A leucine on a helix of the target, a cytoplasmic protein from Thermotogae, sits in the middle of the site this nanobody covers, touched by all three CDR loops. The structures and binding effects described here come from computer models, and none is a laboratory measurement.

Target: MERVIVTIEASMEGTVDNFLLMRHRDVEYLKEALVTDDFERMMEIVKNLNNEGRCCGFDFIASIGTKLFAAASEKNKLAAEICVDLFSWYMTRIRTEVFGE

Starting nanobody: QVQLVETGGGLVQTGGSLRLSCKASGRTSSIVTVGWFRQAPGKERDFVAKIIPLLERRTYADSVKGRFTISRDNASNMVYLLMNNLKPEDTAVYYCAATVGNLPRGTKPSEYDYWGQGTQVTVSS

Here is the predicted structure of the unmutated complex.
Amino acid sequence: MERVIVTIEASMEGTVDNFLLMRHRDVEYLKEALVTDDFERMMEIVKNLNNEGRCCGFDFIASIGTKLFAAASEKNKLAAEICVDLFSWYMTRIRTEVFGE
Amino acid sequence: QVQLVETGGGLVQTGGSLRLSCKASGRTSSIVTVGWFRQAPGKERDFVAKIIPLLERRTYADSVKGRFTISRDNASNMVYLLMNNLKPEDTAVYYCAATVGNLPRGTKPSEYDYWGQGTQVTVSS
């Protein structure tokens, strides 16, 4: 399995682990929202993801959050599905390594 | 909702090895973190190791790094603690613990939702 490696500071390990577990949950909830065409729920799930992703060092996740929010606000299901698929794909490939270890 | 049962404890010589097993049953899909703790007589329950399977994160207490290995078998819902190069200081009752829900837990016993009954490990001089 090809991995996306993100290096983090030791002091951030717990914060990053919490962040990534929440994103795993977000992907599951977004998949549910797609089944029910619940675009408002999609927006609610990702509304802060841009800021949170940047704060934790995950710019790609932040970018996905911005694009998914826009797609959901336009009720563009195809664009939203592509974003959720990309988010899901990325979450299965992330591995973090502590800097200097 | 979740039940944990430890096995594999016993008496071993200094320098020896044991593998503890933790079998989870019930609503095991909700488990986020599995941890091992130990309690020596008259002491508080201390962190040994934890695993967060979704993140492939393994964390160890400094006192056991390099000697103990935590692992998980996804197919059997088993979590193992392989203990090598055992010392008398490792003598304790070892507990398996689990968290459920949305957030991982750290290294404090109060952060874990479910606990096993414990298994005795005794390391002789």
């Amino acid at each position: 399995m090809e991995r996306v490696i993100v290096t983090i500071e030791a002091s951030m390990e717990g914060t990053v682990d919490n962040f990534l577990l929440m994103r795993h949950r977000d992907v599951e909830y977004l998949k549910e929202a797609l089944v029910t065409d619940d675009f408002e729920r999609m927006m609610e799930i990702v509304k802060n993801l841009n800021n949170e992703g940047r704060c934790c060092g995950f710019d790609f996740i932040a970018s996905i959050g911005t694009k998914l929010f826009a797609a959901a606000s336009e009720k563009n299901k195809l664009a939203a599905e592509i974003c959720v698929d990309l988010f899901s794909w990325y979450m299965t490939r992330i591995r973090t390594e502590v800097f200097g270890e | 909702q979740v039940q944990l049962v430890e096995t594999g404890g016993g008496l071993v010589q200094t320098g020896g090895s044991l593998r503890l097993s933790c079998k989870a049953s019930g609503r095991t899909s909700s488990i986020v973190t599995v941890g091992w703790f130990r309690q020596a007589p008259g002491k508080e329950r201390d962190f040994v190791a934890k695993i967060i399977p979704l993140l492939e994160r393994r964390t160890y207490a400094d006192s056991v790094k390099g000697r103990f290995t935590i692992s998980r078998d996804n197919a059997s819902n088993m979590v193992y603690l392989l203990m090598n190069n055992l010392k008398p200081e490792d003598t304790a009752v070892y507990y398996c613990a689990a968290t459920v829900g949305n957030l991982p837990r750290g290294t404090k016993p109060s952060e874990y939702d479910y606990w096993g009954q414990g298994t005795q490990v005794t390391v002789s001089s």

Numbering runs sequentially along each chain and follows no antibody scheme. The central leucine is the target's Leu21, with acidic Glu13 and Asp17 to one side and His24 and Arg25 to the other. Each candidate is made from, and compared with, the best design so far, initially the starting nanobody.

The first candidate carries R57Q in CDR2. The binder's Arg57 lies against the target's Glu13 and Asp17, forms salt bridges with both and hydrogen-bonds to Thr96. The candidate is a far poorer predicted binder, with no reliable placement on the target. Glutamine can still donate hydrogen bonds, but probably lacks the charge and reach this acidic patch calls for.

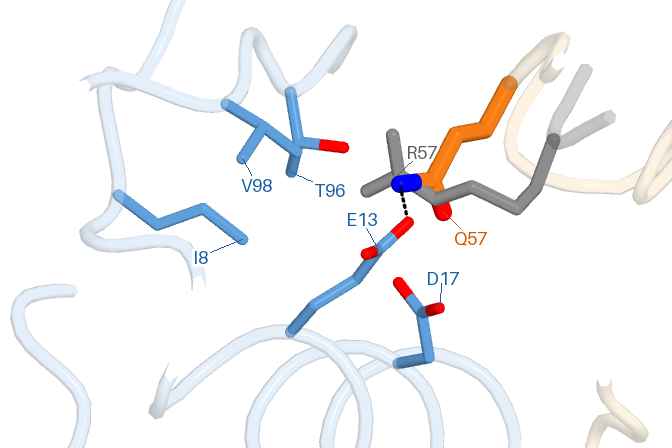
R57Q near the target's Glu13, Asp17 and Thr96, with the old side chain gray, the new one orange and target residues blue. Throughout, dashed lines are the polar contacts of just the one model drawn; the text goes by what most predictions agree on, which may be fewer bonds.

Next come I52K and L54F in CDR2, with G101S in CDR3. The binder's Ile52 and Leu54 rest on the target's Leu21, Leu54 also meets His24, and Gly101 grazes Arg25. Together the replacements are expected to hurt greatly. No dependable complex emerges; added charge or bulk around Leu21 could be responsible, but this candidate cannot separate them.

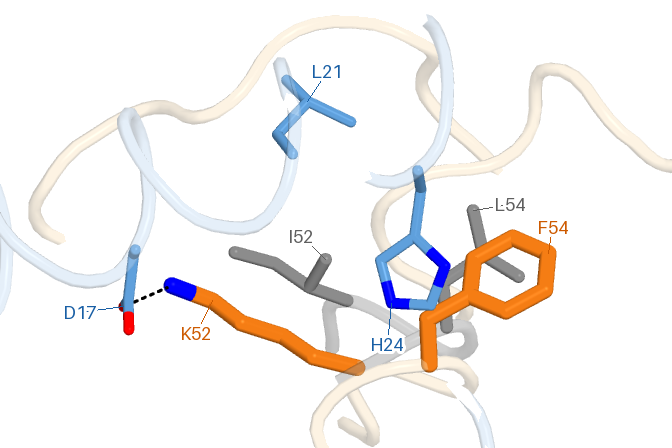
L54F and I52K beside the target's Asp17, Leu21 and His24.

R57N puts asparagine in place of the arginine that pairs with the target's Glu13 and Asp17. Predicted binding is far poorer, and the new contacts are uncertain. Like glutamine, asparagine is neutral and shorter than arginine, which suggests the same explanation.

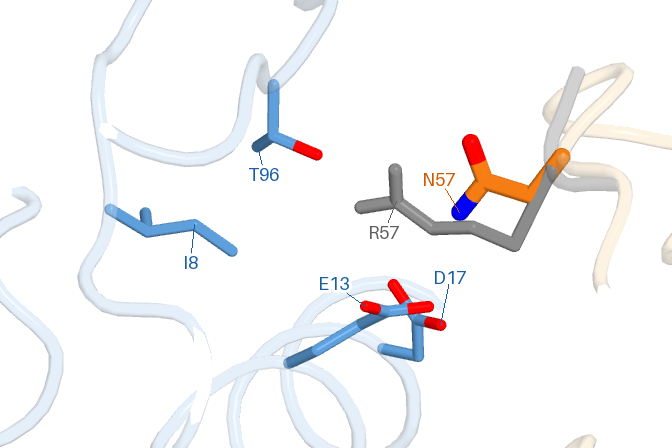
R57N laid onto the earlier pose, near the target's Glu13, Asp17 and Thr96.

Another candidate combines S30D, I52K and G101S. The binder's Ser30, in CDR1, has no lasting contact, while Ile52 touches the target's Leu21 and Gly101 brushes Arg25. This is a much poorer predicted binder, without a convincing pose. Suspicion falls on the two replacements shared with the earlier trio.

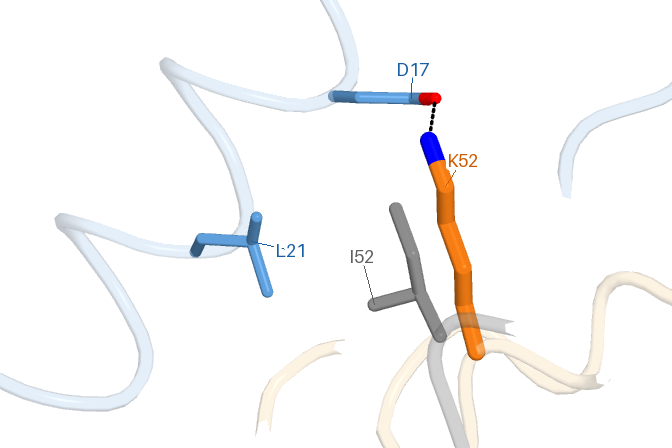
I52K beside the target's Asp17 and Leu21.

N102K changes a CDR3 asparagine that hydrogen-bonds to the target's Arg25. The replacement is expected to hurt. The lysine cannot be placed with confidence, but its side chain cannot accept a hydrogen bond from arginine, and the like charges may repel.

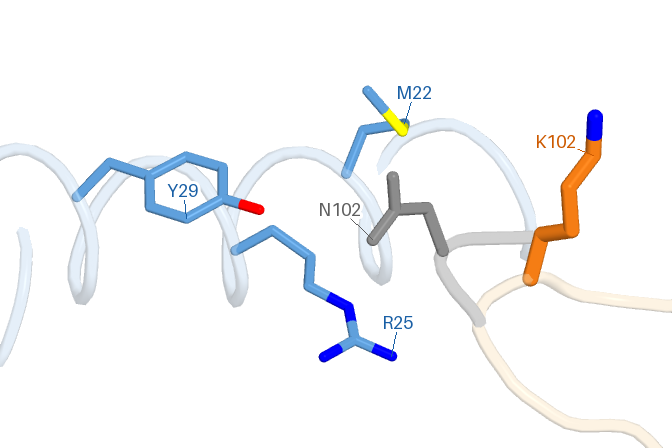
N102K laid onto the earlier pose, near the target's Met22, Arg25 and Tyr29.

In CDR2, L55E replaces a leucine nestled against the target's Asp17, Leu20 and Leu21. The result is a far poorer predicted binder with no settled pose. A carboxylate is probably unwelcome against two leucines and beside another acid.

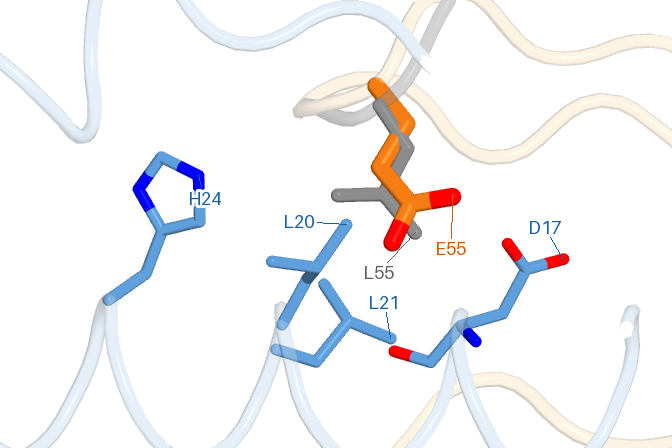
L55E laid onto the earlier pose, among the target's Asp17, Leu20, Leu21 and His24.

I52K now appears alone, changing the isoleucine that leans on the target's Leu21. It is expected to hurt severely, and leaves no trustworthy interface. Burying a charge against leucine is the likely cost, and this replacement could by itself account for both earlier candidates containing it.

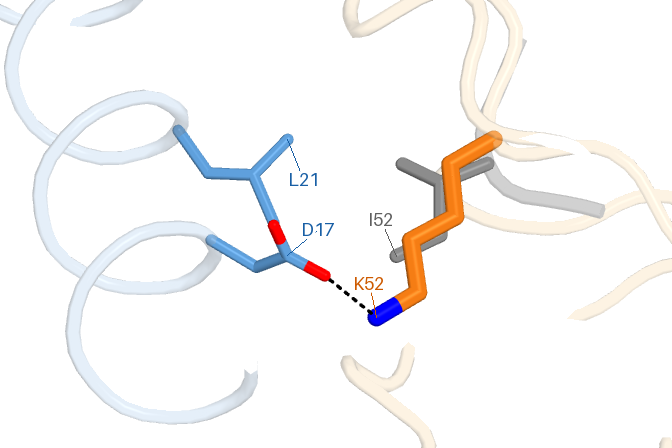
The single replacement I52K near the target's Asp17 and Leu21.

E56H, R57N, N102Y and P104I arrive together. The binder's Glu56 forms a salt bridge with the target's Arg3, Arg57 engages the acidic patch, Asn102 bonds to Arg25, and Pro104 rests on Asn18 and Leu21. Predicted binding is much poorer, with the pose unresolved. Since R57N does comparable damage alone, little can be inferred about the other three.

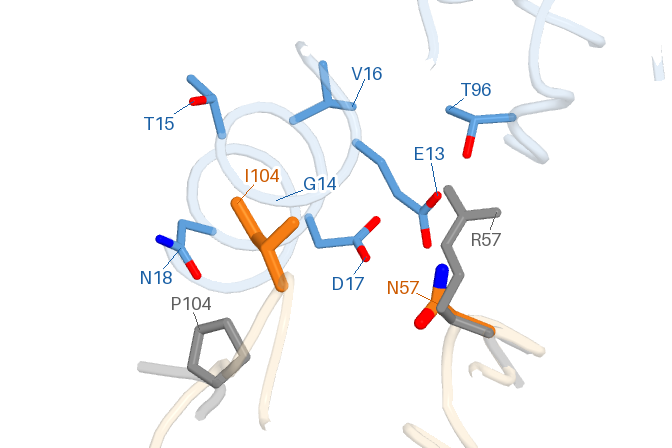
R57N and P104I laid onto the earlier pose, near the target's Glu13, Asp17, Asn18 and Thr96.

I52L, L54Y and T59H all fall in CDR2, where Ile52 and Leu54 cover the target's Leu21, Leu54 reaches His24, and Thr59 skims Glu13. This candidate is a far poorer predicted binder, and its contacts cannot be assigned. The fit around Leu21 may depend on shape as well as hydrophobicity, though no single replacement can be blamed.

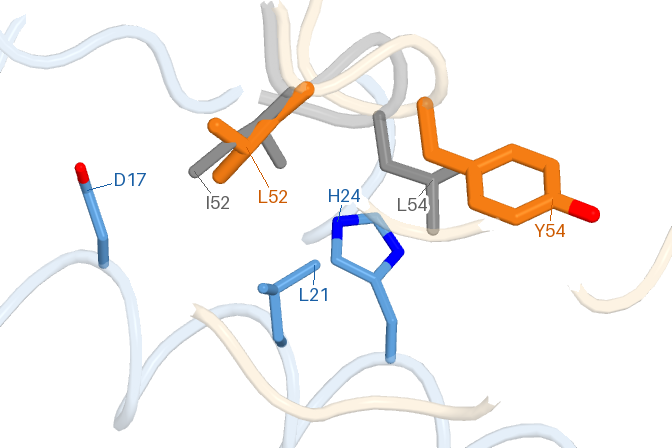
L54Y and I52L laid onto the earlier pose, beside the target's Asp17, Leu21 and His24.

S30D on its own alters the CDR1 serine that has no regular partner on the target. Predicted binding is essentially unchanged. The aspartate finds no partner either, so it was probably a bystander earlier. The starting nanobody remains the best design so far.

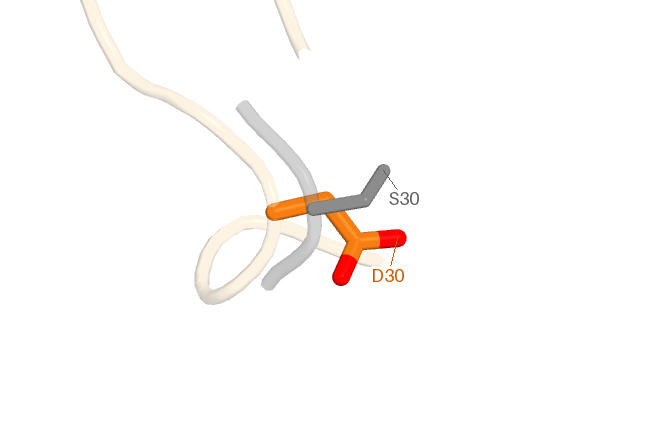
S30D, with no target residue close enough to draw.

P104Y exchanges the CDR3 proline lying on the target's Asn18 and Leu21 for tyrosine. The candidate is a better predicted binder and becomes the best design so far. The tyrosine only brushes the target's Gly14, Thr15 and Asn18, but the backbone of the binder's Leu103 gains a hydrogen bond to Asn18. The benefit may therefore owe more to releasing proline's constraint on the loop than to the aromatic ring.

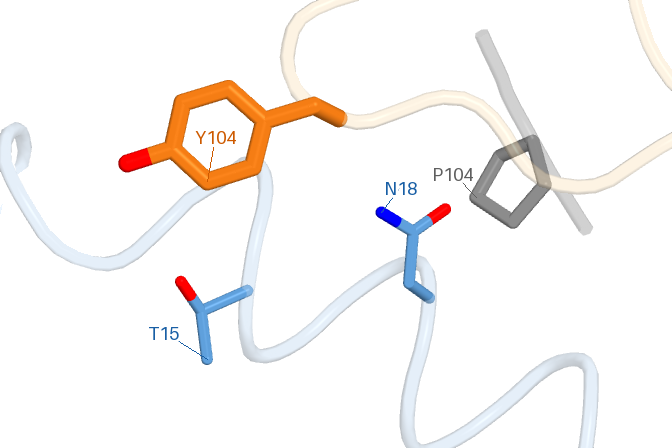
P104Y near the target's Thr15 and Asn18, with the old binder laid onto the new pose.

Onto this design go L55I, E56W, T59R and G101S. Beforehand, the binder's Leu55 touches the target's Asp17, Leu20 and Leu21, Glu56 forms salt bridges with Arg3 and Arg95, Thr59 hydrogen-bonds to Glu13, and Gly101 just reaches Arg25. The set is expected to help, and all four are carried forward.

Ile55 keeps the same neighbors, remaining hydrophobic where glutamate did not. Trp56 trades the salt bridges for packing against the target's Thr92 and Arg95, Arg59 forms salt bridges with the target's Glu13 and Glu101, and the binder's Ser101 makes no lasting contact. The backbone of Leu54 gains a hydrogen bond to His24, while Leu103 loses its bond to Asn18 and Ile52 loses a contact with Asp17. A broad aromatic face and a second positive charge at the acidic patch are plausible contributors, but neither is tested alone.

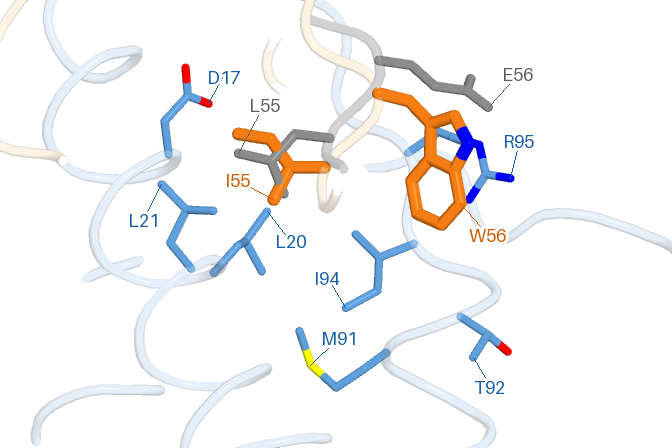
L55I and E56W with the target's Asp17, Leu20, Leu21, Thr92 and Arg95.

V32P replaces the CDR1 valine that touches the target's Leu21. It gives a poorer predicted binder and is not kept. Proline makes no consistent contact, so Leu21 probably loses part of its cover, and the stiffer backbone may also shift the loop.

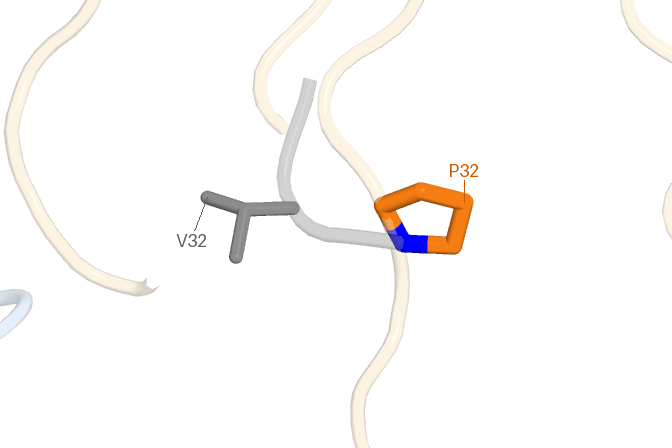
V32P, with the old binder laid onto the new pose and no target residue near enough to draw.

K108R changes a CDR3 lysine that does not engage the target. It is expected to make little difference, and the lysine stays. Arginine keeps the charge and likewise finds no partner, which probably explains the indifference.

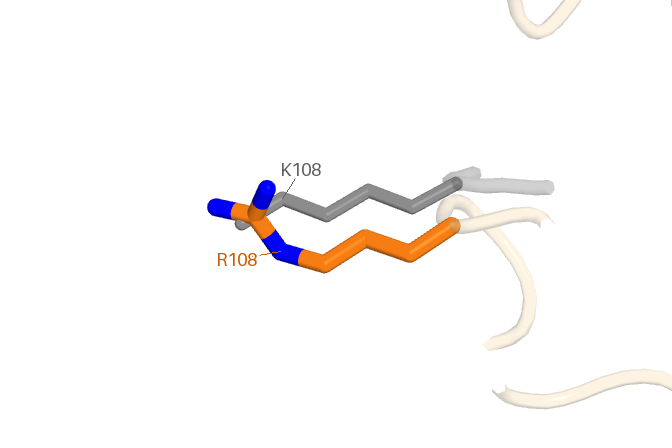
K108R, with no target residue within drawing distance.

The next candidate joins R58I in CDR2 with T99I and Y104D in CDR3. None of the old residues, including Tyr104 by now, holds a persistent contact. This is a better predicted binder, and all three replacements are kept. Neither isoleucine engages the target, but Asp104 makes a backbone hydrogen bond to the target's Asn18, while the binder's Asn102 and Leu103 settle against Arg25 and Asn18 respectively. CDR3 seems better seated, although the contacts do not reveal which replacement is responsible.

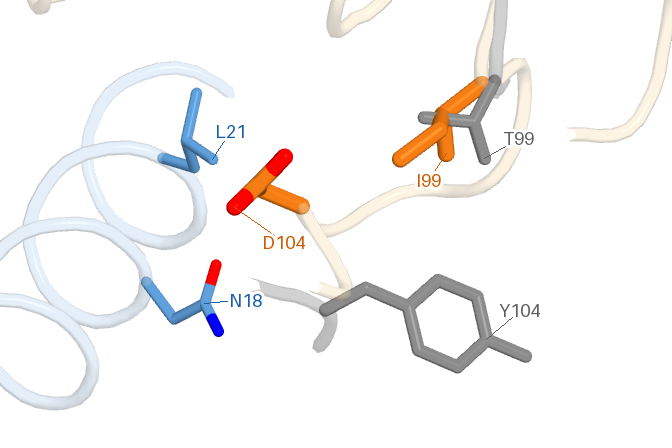
Y104D and T99I near the target's Asn18 and Leu21, with the old binder laid onto the new pose.

L54I, R57V, R59Y and D104G are then combined. The binder's Leu54 contacts the target's Leu21 and His24, Arg57 holds Glu13, Asp17 and Thr96, Arg59 pairs with Glu13 and Glu101, and Asp104 bonds to Asn18. The combination is expected to hurt greatly, and no credible pose remains. Stripping both arginines from the acidic patch is a likely cause, in line with the earlier replacements of Arg57, though the other changes may contribute.

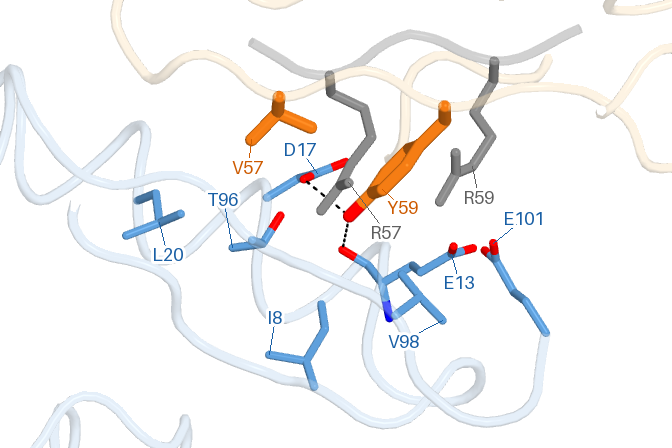
R57V and R59Y with the target's Glu13, Asp17, Thr96 and Glu101.

The best design overall carries L55I, E56W, R58I, T59R, T99I, G101S and P104D. It is a far better predicted binder than the starting nanobody, and its interface is modelled with confidence.

Final nanobody: QVQLVETGGGLVQTGGSLRLSCKASGRTSSIVTVGWFRQAPGKERDFVAKIIPLIWRIRYADSVKGRFTISRDNASNMVYLLMNNLKPEDTAVYYCAAIVSNLDRGTKPSEYDYWGQGTQVTVSS

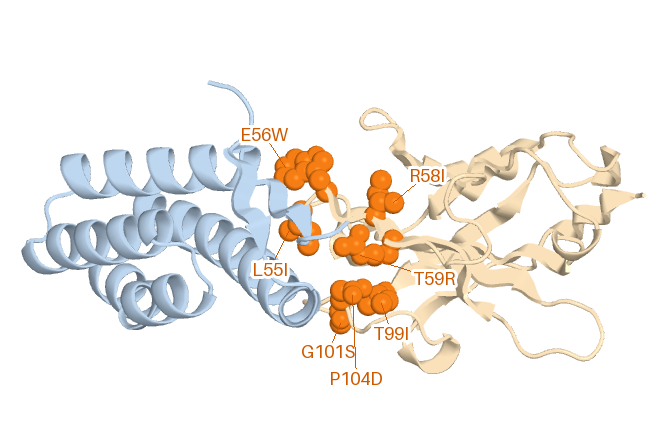
The whole final complex, with the target pale blue, the binder pale orange and side chains that differ from the start as orange spheres.

Against this target, the predictions favor aliphatic side chains around Leu21, supplied by the binder's Val32, Ile52, Leu54 and leucine or isoleucine at 55. They favor long, positive side chains at the acidic patch: Arg57 has the clearest support, facing the target's Glu13, Asp17 and Thr96, and Arg59 extends the pairing to Glu101. Both Arg59 and Trp56, which lies on the target's Thr92 and Arg95, are supported only as part of a group. In CDR3, the models prefer asparagine at 102 beside the target's Arg25, and a loop without proline at 104 that can hydrogen-bond to Asn18.

The predictions argue against lysine at binder positions 52 or 102, glutamate at 55, proline at 32 and shorter neutral residues at 57. Aromatic residues at 54 are also suspect, though tried only in combinations, while the replacements at 30 and 108 offer no predicted gain.